The target is the RNase III domain of ribonuclease 3 from Nitrosomonas europaea: YAVFLQKLGYTFKQPDLLREALTHRSLGFPNNERFEFLGDSVLNCAVSTLLFKRFPSLPEGDLTRLRANFVNQQALHRLASALGIGELILLGEGERKSGGHHRPSILANAVEAIIGAIYLESG

The starting antibody Fv, numbered sequentially along its heavy (H:) and light (L:) chains, is: VH: QVQLVQSGAEVKKPGASVKVSCKASGYDFIYDNMNWVRQAPGQGLEWMGEIFPLEGNAYYDEKFQGRVTMTRDTSISTAYMELSRLRSDDTAVYYCAREEDDDDGGMDYWGQGTTVTVSS VL: DIQMTQSPSFLSASVGDRVTITCRASQSISSYLAWYQQKPEKAPKRLIYKASNLDSGVPSRFSGSGSGTEFTLTISSLQPEDFATYYCQQDSRKPKTFGQGTKLEIK

Folding the sequences together gives this model.
């Protein structure tokens, strides 16, 4: 599903949505936490849909385990790194000085937040 | 099982330096911050700084800037805190504490503490 | 820097009492506050993270609430093993800061 996001090549009509999705909580409010919440649901739904269609003979327990591999923190961190999101993320001074733009949790959360922002704008 | 095991107690004279080690096990050392917190006798907890082992970046509280150095050796999953130009008011228990990489904050596992006594 | 102020500094209570400890931040920290328990001669132990989430293995008589600048730790029915010093700590911004602590003694 990482390929899906790349293929979309999405251009934001409201650039402030992308900026907010890239804003870590260390900068205060507004930040990407609510976008992350939405994006987590959207991502799980999208991946579930793909797996359901792609593997019609696979039992739901196996589908659930397979989905977890695509949406876990490690997978989202790898995607964030490949997309260069660390260079785009907005961090408070202390967080940036301590290397926050390389932190797996921050990068993975930013991916989900971007997905949430896309969903808000395009449905 | 997460464990943080610190080096043993130290007695130092004013002007000396001390280097405390914290060996981590039971988790992926490089992704979780290692915090250093001290506690003087009968006093509260005082945050000194942290290190992000993946990059080796450290952030220090201003009170310790210029006297503290936090480092790590990723090959042995060990963090270090060195405090120089020791004064008697540096007498304290020094703790290492892990901050899990989940962006929720807080220190979930603590070392046993290392007593550093600075006396003339 | 964000100053954290706990009250009371000292509290004496009986087994079975409901106990409340308050922590105030000098600026909003949203919900990025942790509570720690420290027994004599021991390392601190985290009880609560992100203001209200109970750590694994922590008894359900402990609870946390609050957001913004004002937070509380509540022990609904005090037990003898709850004799300790309690600290709040903000994780919203660096440097991370602790409250001065609340020493809880059981009568």
């Amino acid at each position: 599903y990482a390929v899906f996001l790349q293929k979309l090549g999405y251009t934001f009509k409201q650039p402030d949505l992308l900026r907010e999705a890239l804003t870590h909580r260390s900068l205060g409010f507004p930040n990407n936490e609510r976008f992350e919440f939405l994006g987590d649901s959207v991502l799980n739904c999208a991946v579930s849909t793909l797996l359901f269609k792609r593997f019609p003979s696979l039992p739901e327990g196996d589908l659930t385990r397979l989905r977890a591999n695509f949406v876990n923190q490690q997978a989202l961190h790898r995607l964030a790194s490949a997309l260069g999101i660390g260079e785009l993320i907005l961090l408070g001074e202390g967080e940036r000085k301590s290397g926050g733009h390389h932190r797996p949790s921050i990068l993975a959360n930013a991916v989900e937040a971007i997905i949430g922002a896309i969903y808000l704008e395009s449905g | 099982q997460v464990q943080l095991v610190q080096s043993g107690a130290e007695v130092k004279k004013p002007g000396a330096s001390v280097k405390v080690s914290c060996k981590a096990s039971g988790y992926d050392f490089i992704y979780d911050n290692m915090n250093w917190v001290r506690q003087a006798p009968g006093q509260g907890l005082e945050w000194m700084g942290e290190i992000f082992p993946l990059e080796g970046n450290a952030y220090y509280d201003e009170k310790f800037q210029g006297r503290v150095t936090m480092t790590r050796d990723t090959s042995i999953s060990t963090a270090y805190m060195e405090l120089s130009r020791l004064r008697s008011d540096d007498t304290a228990v020094y703790y290492c504490a892990r901050e899990e990489d989940d962006d929720d904050g807080g220190m979930d596992y603590w070392g046993q503490g290392t007593t550093v006594t600075v006396s003339s | 820097d964000i100053q954290m102020t706990q009250s009371p500094s000292f509290l004496s209570a009986s087994v079975g009492d409901r106990v409340t400890i308050t922590c105030r931040a000098s600026q909003s920290i949203s919900s990025y506050l942790a509570w720690y328990q420290q027994k004599p001669e021991k390392a601190p132990k985290r009880l609560i993270y992100k203001a209200s989430n109970l750590d694994s293995g922590v008894p359900s008589r402990f609870s946390g609430s609050g957001s913004g600048t004002e937070f509380t730790l509540t022990i609904s029915s005090l037990q003898p093993e709850d004799f300790a010093t309690y600290y709040c700590q903000q994780d919203s911004r660096k440097p991370k800061t602790f409250g001065q602590g609340t020493k809880l003694e059981i009568k």

Every structure and outcome here is computed, not measured, with effects judged by a prediction model's interface score.

The first trial is H:Phe52Tyr + H:Asp103Lys. The phenylalanine rests against target Ser98, Gly99, His102 and Arg103, while the aspartate hydrogen-bonds to target His24 and forms a salt bridge with Arg25. Predicted binding is sharply reduced, and no reliable pose emerges. A positive lysine facing Arg25 is a plausible cause, though the tyrosine may contribute.

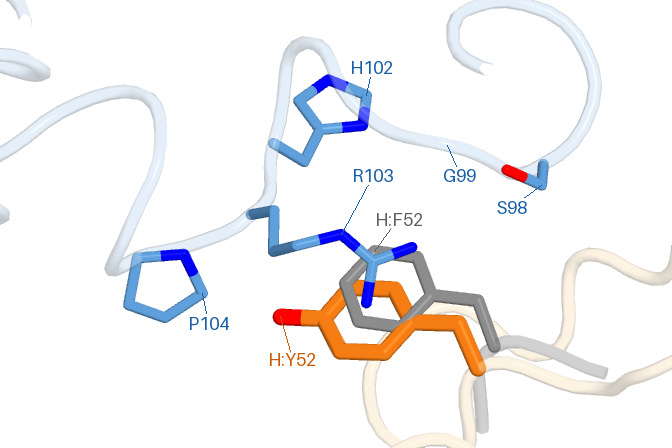
H:Phe52Tyr beside target Ser98, Gly99, His102 and Arg103, with the old side chain gray, the new one orange and the target blue. Throughout, dashed lines are the polar contacts of just the one model drawn; the text counts only contacts that most of the models share.

Next, H:Asp103Gln + L:Lys50Arg changes the same aspartate and a lysine with no steady target contact. The variant is far inferior by the score, and its placement is uncertain. Glutamine can hydrogen-bond but has no charge, which suggests that polarity alone does not satisfy target Arg25.

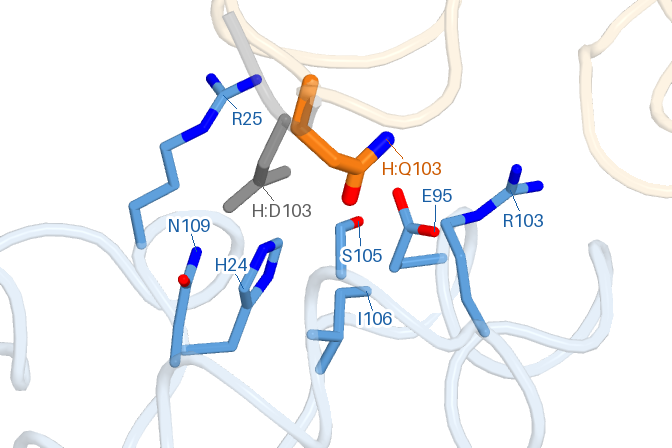
H:Asp103Gln with target His24, Arg25, Glu95 and Arg103.

H:Phe52His + L:Tyr32Trp alters two rings: the phenylalanine by target His102, and a tyrosine that lies against target Arg25 and hydrogen-bonds to Glu33. This pair underperforms in silico. Histidine only grazes Ser98 and Arg103, and nearby heavy-chain contacts with target His102, Arg103 and Pro104 disappear. Tryptophan still meets Arg25 but, lacking the hydroxyl, loses Glu33. Either replacement could be responsible.

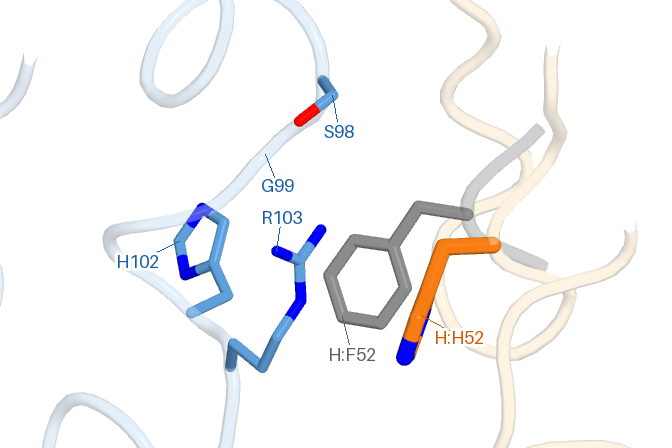
H:Phe52His with target Ser98, Gly99, His102 and Arg103.

In H:Asn33Glu + H:Gly105Phe + L:Tyr32Trp, the same tyrosine is replaced along with an asparagine that hydrogen-bonds to target Arg103 and a glycine that brushes Arg25. The result is a much poorer predicted binder with no dependable pose. Two bulkier side chains may crowd Arg25, but their effects cannot be separated from the glutamate's.

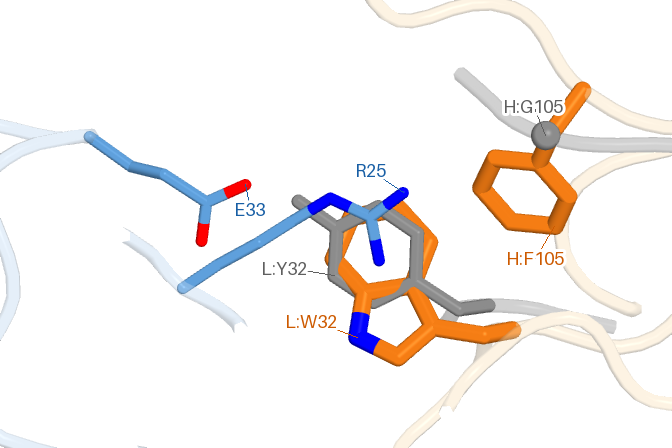
L:Tyr32Trp and H:Gly105Phe with target Arg25 and Glu33.

H:Asp103Ser + L:Asp91Arg replaces both aspartates that form salt bridges with target Arg25. It is expected to hurt badly, and the model cannot settle on a complex. An acidic cradle for Arg25 now carries a positive charge, so repulsion is a likely reason.

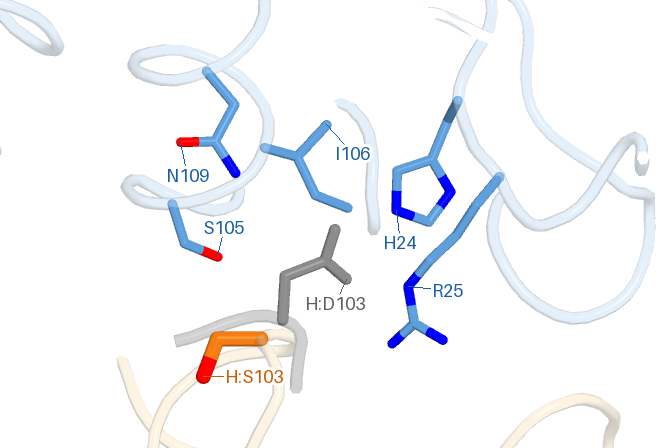
H:Asp103Ser with target His24, Arg25 and Ser105.

H:Tyr31Met + L:Ser92Gln changes a tyrosine lying on target Pro104 and a serine that skims Arg25 and Ser26. Predicted binding is greatly reduced, leaving no trustworthy contacts to inspect. Aromatic rings stack well on proline, and flexible methionine may be a poor substitute, although this trial does not isolate it.

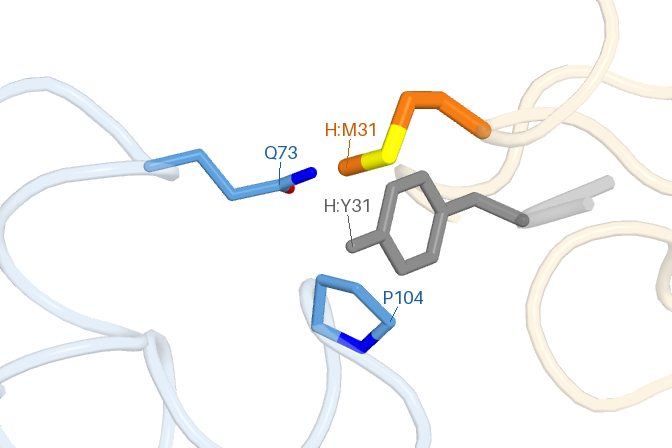
H:Tyr31Met with target Gln73 and Pro104.

Still on the starting design comes H:Asn33Leu + H:Glu55Lys + H:Asn57His. The old residues respectively hydrogen-bond to target Arg103, touch His102, and hydrogen-bond to the Lys97 backbone while touching Ser98. The variant is far superior by the score and becomes the incumbent. Leucine just reaches Arg103, lysine stays against His102, and histidine covers Ser98 and Gly99. Elsewhere, H:Tyr59 and L:Lys94 close on Ser98, and H:Asp103 gains a salt bridge to Arg103. A snugger fit around Ser98 may explain the gain, but no single replacement can claim it.

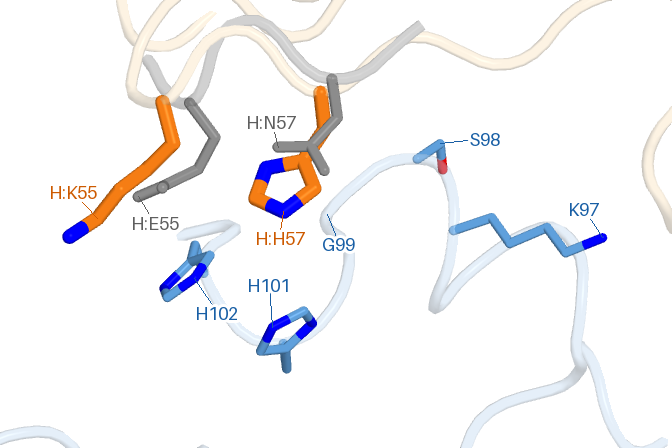
H:Asn57His and H:Glu55Lys with target Lys97, Ser98, Gly99 and His102.

H:His57Asp + L:Lys94Arg changes that new histidine and a lysine that pairs with target Glu95 and hydrogen-bonds to Ser98. Predicted binding is improved, and both replacements carry forward. Aspartate keeps the contacts with Ser98 and Gly99. Arginine retains the lysine's polar bonds and also lies against Glu95, perhaps because its broad, flat tip suits a carboxylate. H:Leu33 settles onto target Arg103, while H:Asp103 loses its bridge to that residue.

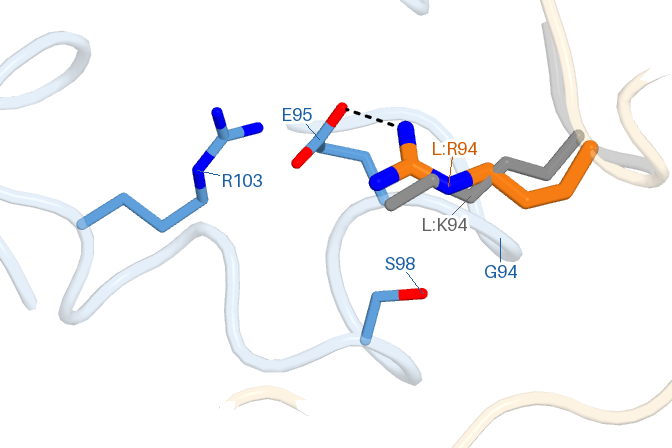
L:Lys94Arg with target Gly94, Glu95, Ser98 and Arg103.

H:Tyr31Phe + H:Phe52Tyr + H:Asp103Pro revisits the ring on target Pro104, the ring by His102, and the aspartate holding His24 and Arg25. It underperforms heavily in silico, with no convincing pose. Proline removes the charge and constrains the loop backbone, making it the likeliest of the three causes.

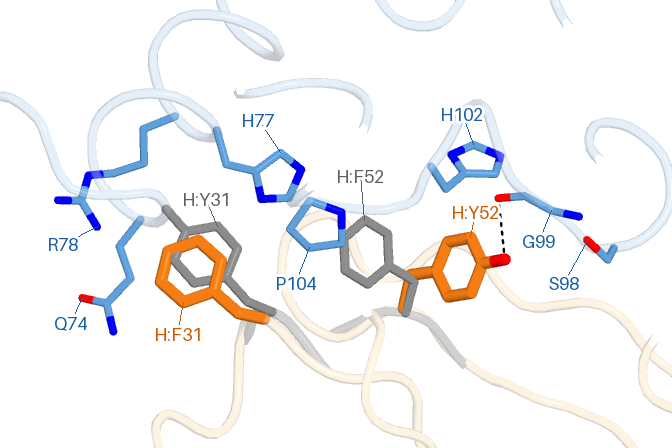
H:Phe52Tyr and H:Tyr31Phe with target His77, His102 and Pro104, the old binder overlaid on the new pose.

H:Glu100Met + L:Arg94Tyr replaces a glutamate at the edge of target Arg103 and the arginine paired with Glu95. The combination is inferior by the score. Methionine finds no steady partner, and tyrosine keeps the Ser98 hydrogen bond but cannot form a salt bridge. Hydrogen bonds from H:Glu50 to target Ser98 and from H:Asp101 to target Gln73 also vanish. The lost charge pair probably contributes.

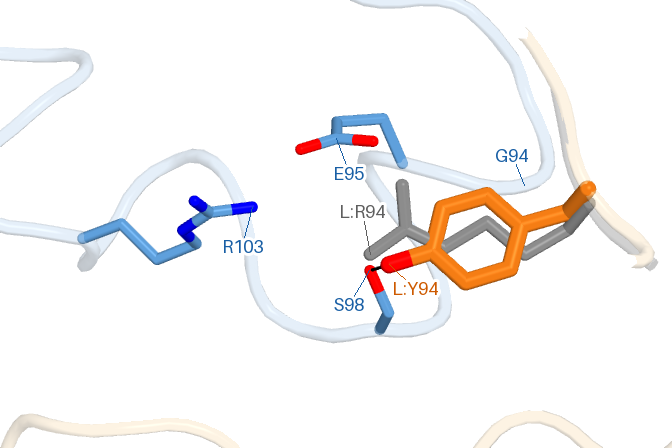
L:Arg94Tyr with target Gly94, Glu95, Ser98 and Arg103.

With H:Leu33Phe + H:Lys55Tyr + H:Asp103Ser, the residues touching target Arg103, His102 and the His24–Arg25 pair all change. This is a far poorer predicted binder that cannot be placed reliably. The drop fits the other losses of H:Asp103, though the added rings could also interfere.

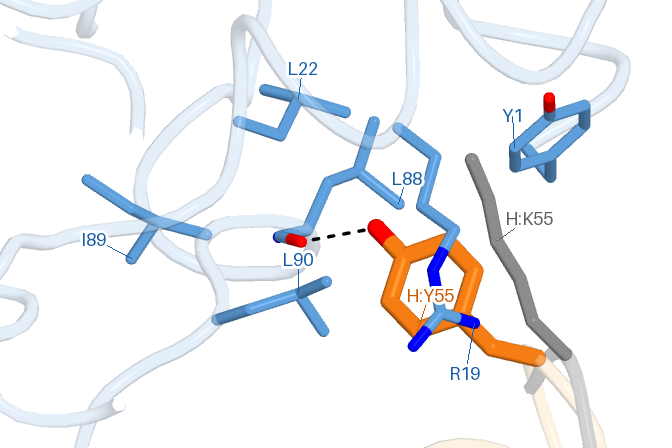
H:Lys55Tyr with target Arg19, Leu22 and Leu88, the old binder overlaid on the new pose.

H:Tyr31Ile + H:Asp57Gln + H:Asp101Thr follows. The first two residues cover target Pro104 and Ser98–Gly99, while H:Asp101 hydrogen-bonds to Gln73 and Ser105 and pairs with Arg103. The set is expected to hurt severely, and the pose is unresolved. Threonine probably cannot sustain the aspartate's network, and Pro104 again loses its aromatic partner.

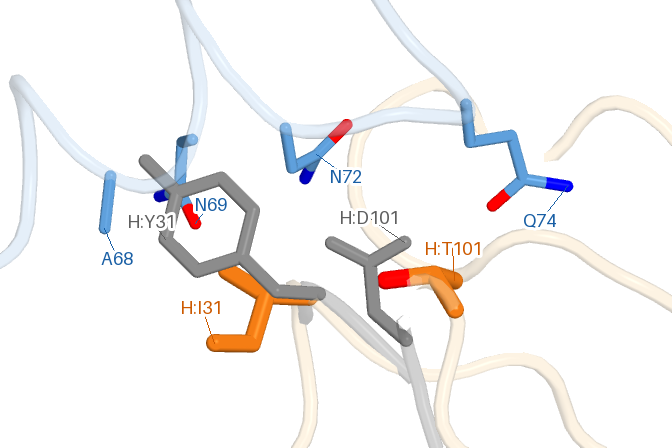
H:Asp101Thr and H:Tyr31Ile with target Asn69, Asn72 and Gln74, the old binder overlaid on the new pose.

H:Leu54Ser + H:Lys55Ser changes two neighbors of target His102, the leucine grazing it and the lysine resting against it. Predicted binding is strongly reduced, without a credible complex. Two short serines may leave the histidine ring uncovered.

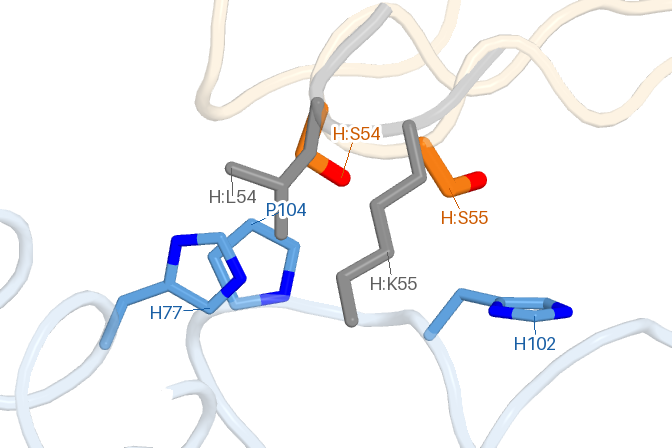
H:Leu54Ser and H:Lys55Ser with target His77, His102 and Pro104, the old binder overlaid on the new pose.

H:Leu54Tyr + L:Ser92Gln takes up that leucine and the serine skimming target Arg25 and Ser26. It outperforms the incumbent in silico and takes its place. Tyrosine now sits against His102, and glutamine hydrogen-bonds to both the backbone and side chain of Arg25. Longer side chains seem to turn marginal contacts into useful ones. The glutamine's presence here also suggests that H:Tyr31Met drove the drop when those two were paired.

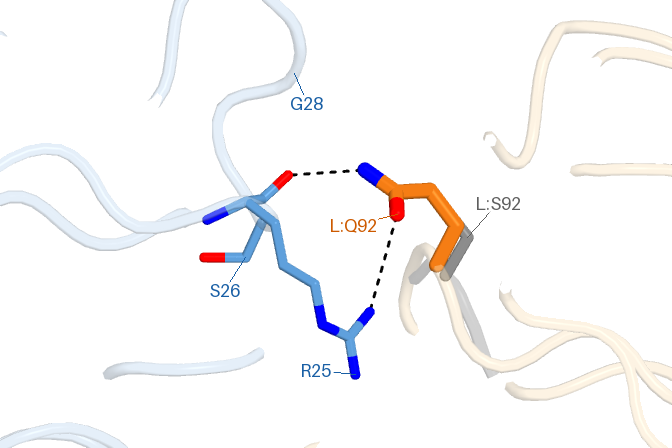
L:Ser92Gln with target Arg25, Ser26 and Gly28.

H:Asp101Leu + L:Tyr32Gln replaces the aspartate linking target Gln73, Arg103 and Ser105, and the tyrosine spanning Arg25 and Glu33. It is far inferior by the score, with no reliable geometry. Leucine's side chain cannot make polar bonds and glutamine offers no ring, so both sites may suffer.

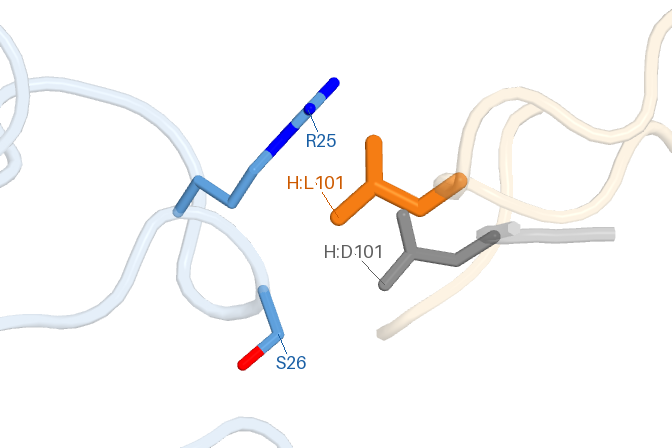
H:Asp101Leu with target Arg25 and Ser26, the old binder overlaid on the new pose.

H:Phe52Leu + H:Tyr59His changes one ring touching target Gly99, His102 and Arg103, and another touching Gly94 and Lys97. Predicted binding is essentially unchanged, so the incumbent stays. Leucine retains only Gly99, while histidine keeps the tyrosine's partners and adds Ser98. The gains and losses may cancel.

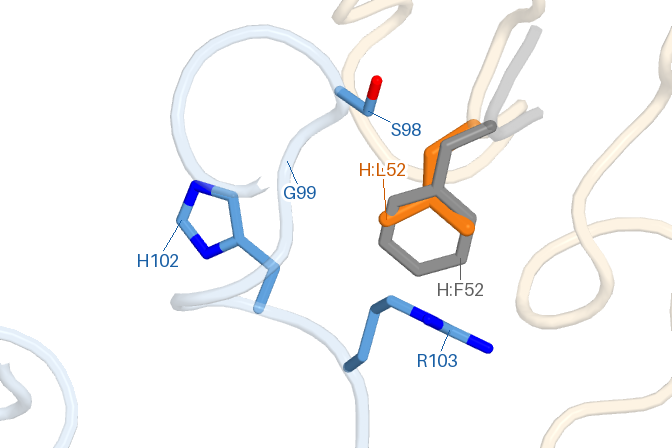
H:Phe52Leu with target Ser98, Gly99, His102 and Arg103.

The best design, a far better predicted binder than the start, carries H:Asn33Leu + H:Leu54Tyr + H:Glu55Lys + H:Asn57Asp + L:Ser92Gln + L:Lys94Arg: VH: QVQLVQSGAEVKKPGASVKVSCKASGYDFIYDLMNWVRQAPGQGLEWMGEIFPYKGDAYYDEKFQGRVTMTRDTSISTAYMELSRLRSDDTAVYYCAREEDDDDGGMDYWGQGTTVTVSS VL: DIQMTQSPSFLSASVGDRVTITCRASQSISSYLAWYQQKPEKAPKRLIYKASNLDSGVPSRFSGSGSGTEFTLTISSLQPEDFATYYCQQDQRRPKTFGQGTKLEIK

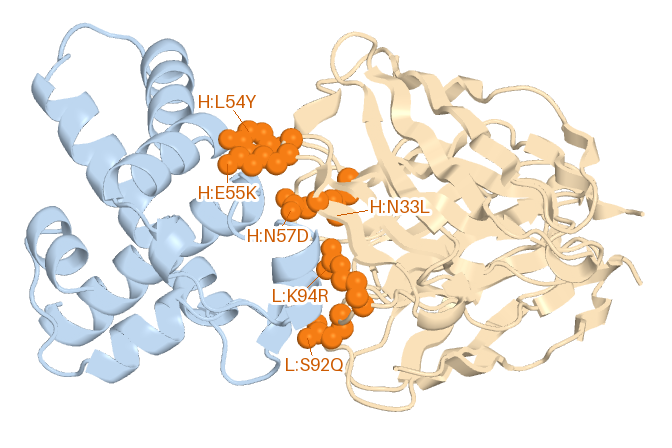
The final complex, with the target pale blue, the binder pale orange and side chains that differ from the start as orange spheres.

For this target, the predictions favor acidic side chains facing its arginines: H:Asp103 and L:Asp91 at Arg25, and H:Asp101 at Arg103, where it also reaches Gln73 and Ser105. Around Arg25 they favor hydrogen-bonding partners, with L:Gln92 holding its backbone and L:Tyr32 linking to Glu33. Target Glu95 appears to prefer a positive partner such as L:Arg94.

The target's stretch from Ser98 to Pro104 seems to want close cover: H:Asp57 over Ser98 and Gly99, substantial side chains such as H:Tyr54 and H:Lys55 at His102, H:Leu33 against Arg103, and the H:Tyr31 ring on Pro104. H:Phe52 and H:Tyr59 show some latitude. Every trial combines replacements, so these preferences remain inferences, but the predictions argue against removing the aspartates that face the arginines, putting positive charge in their place, shrinking both H:Tyr54 and H:Lys55 to serine, or taking the ring off Pro104.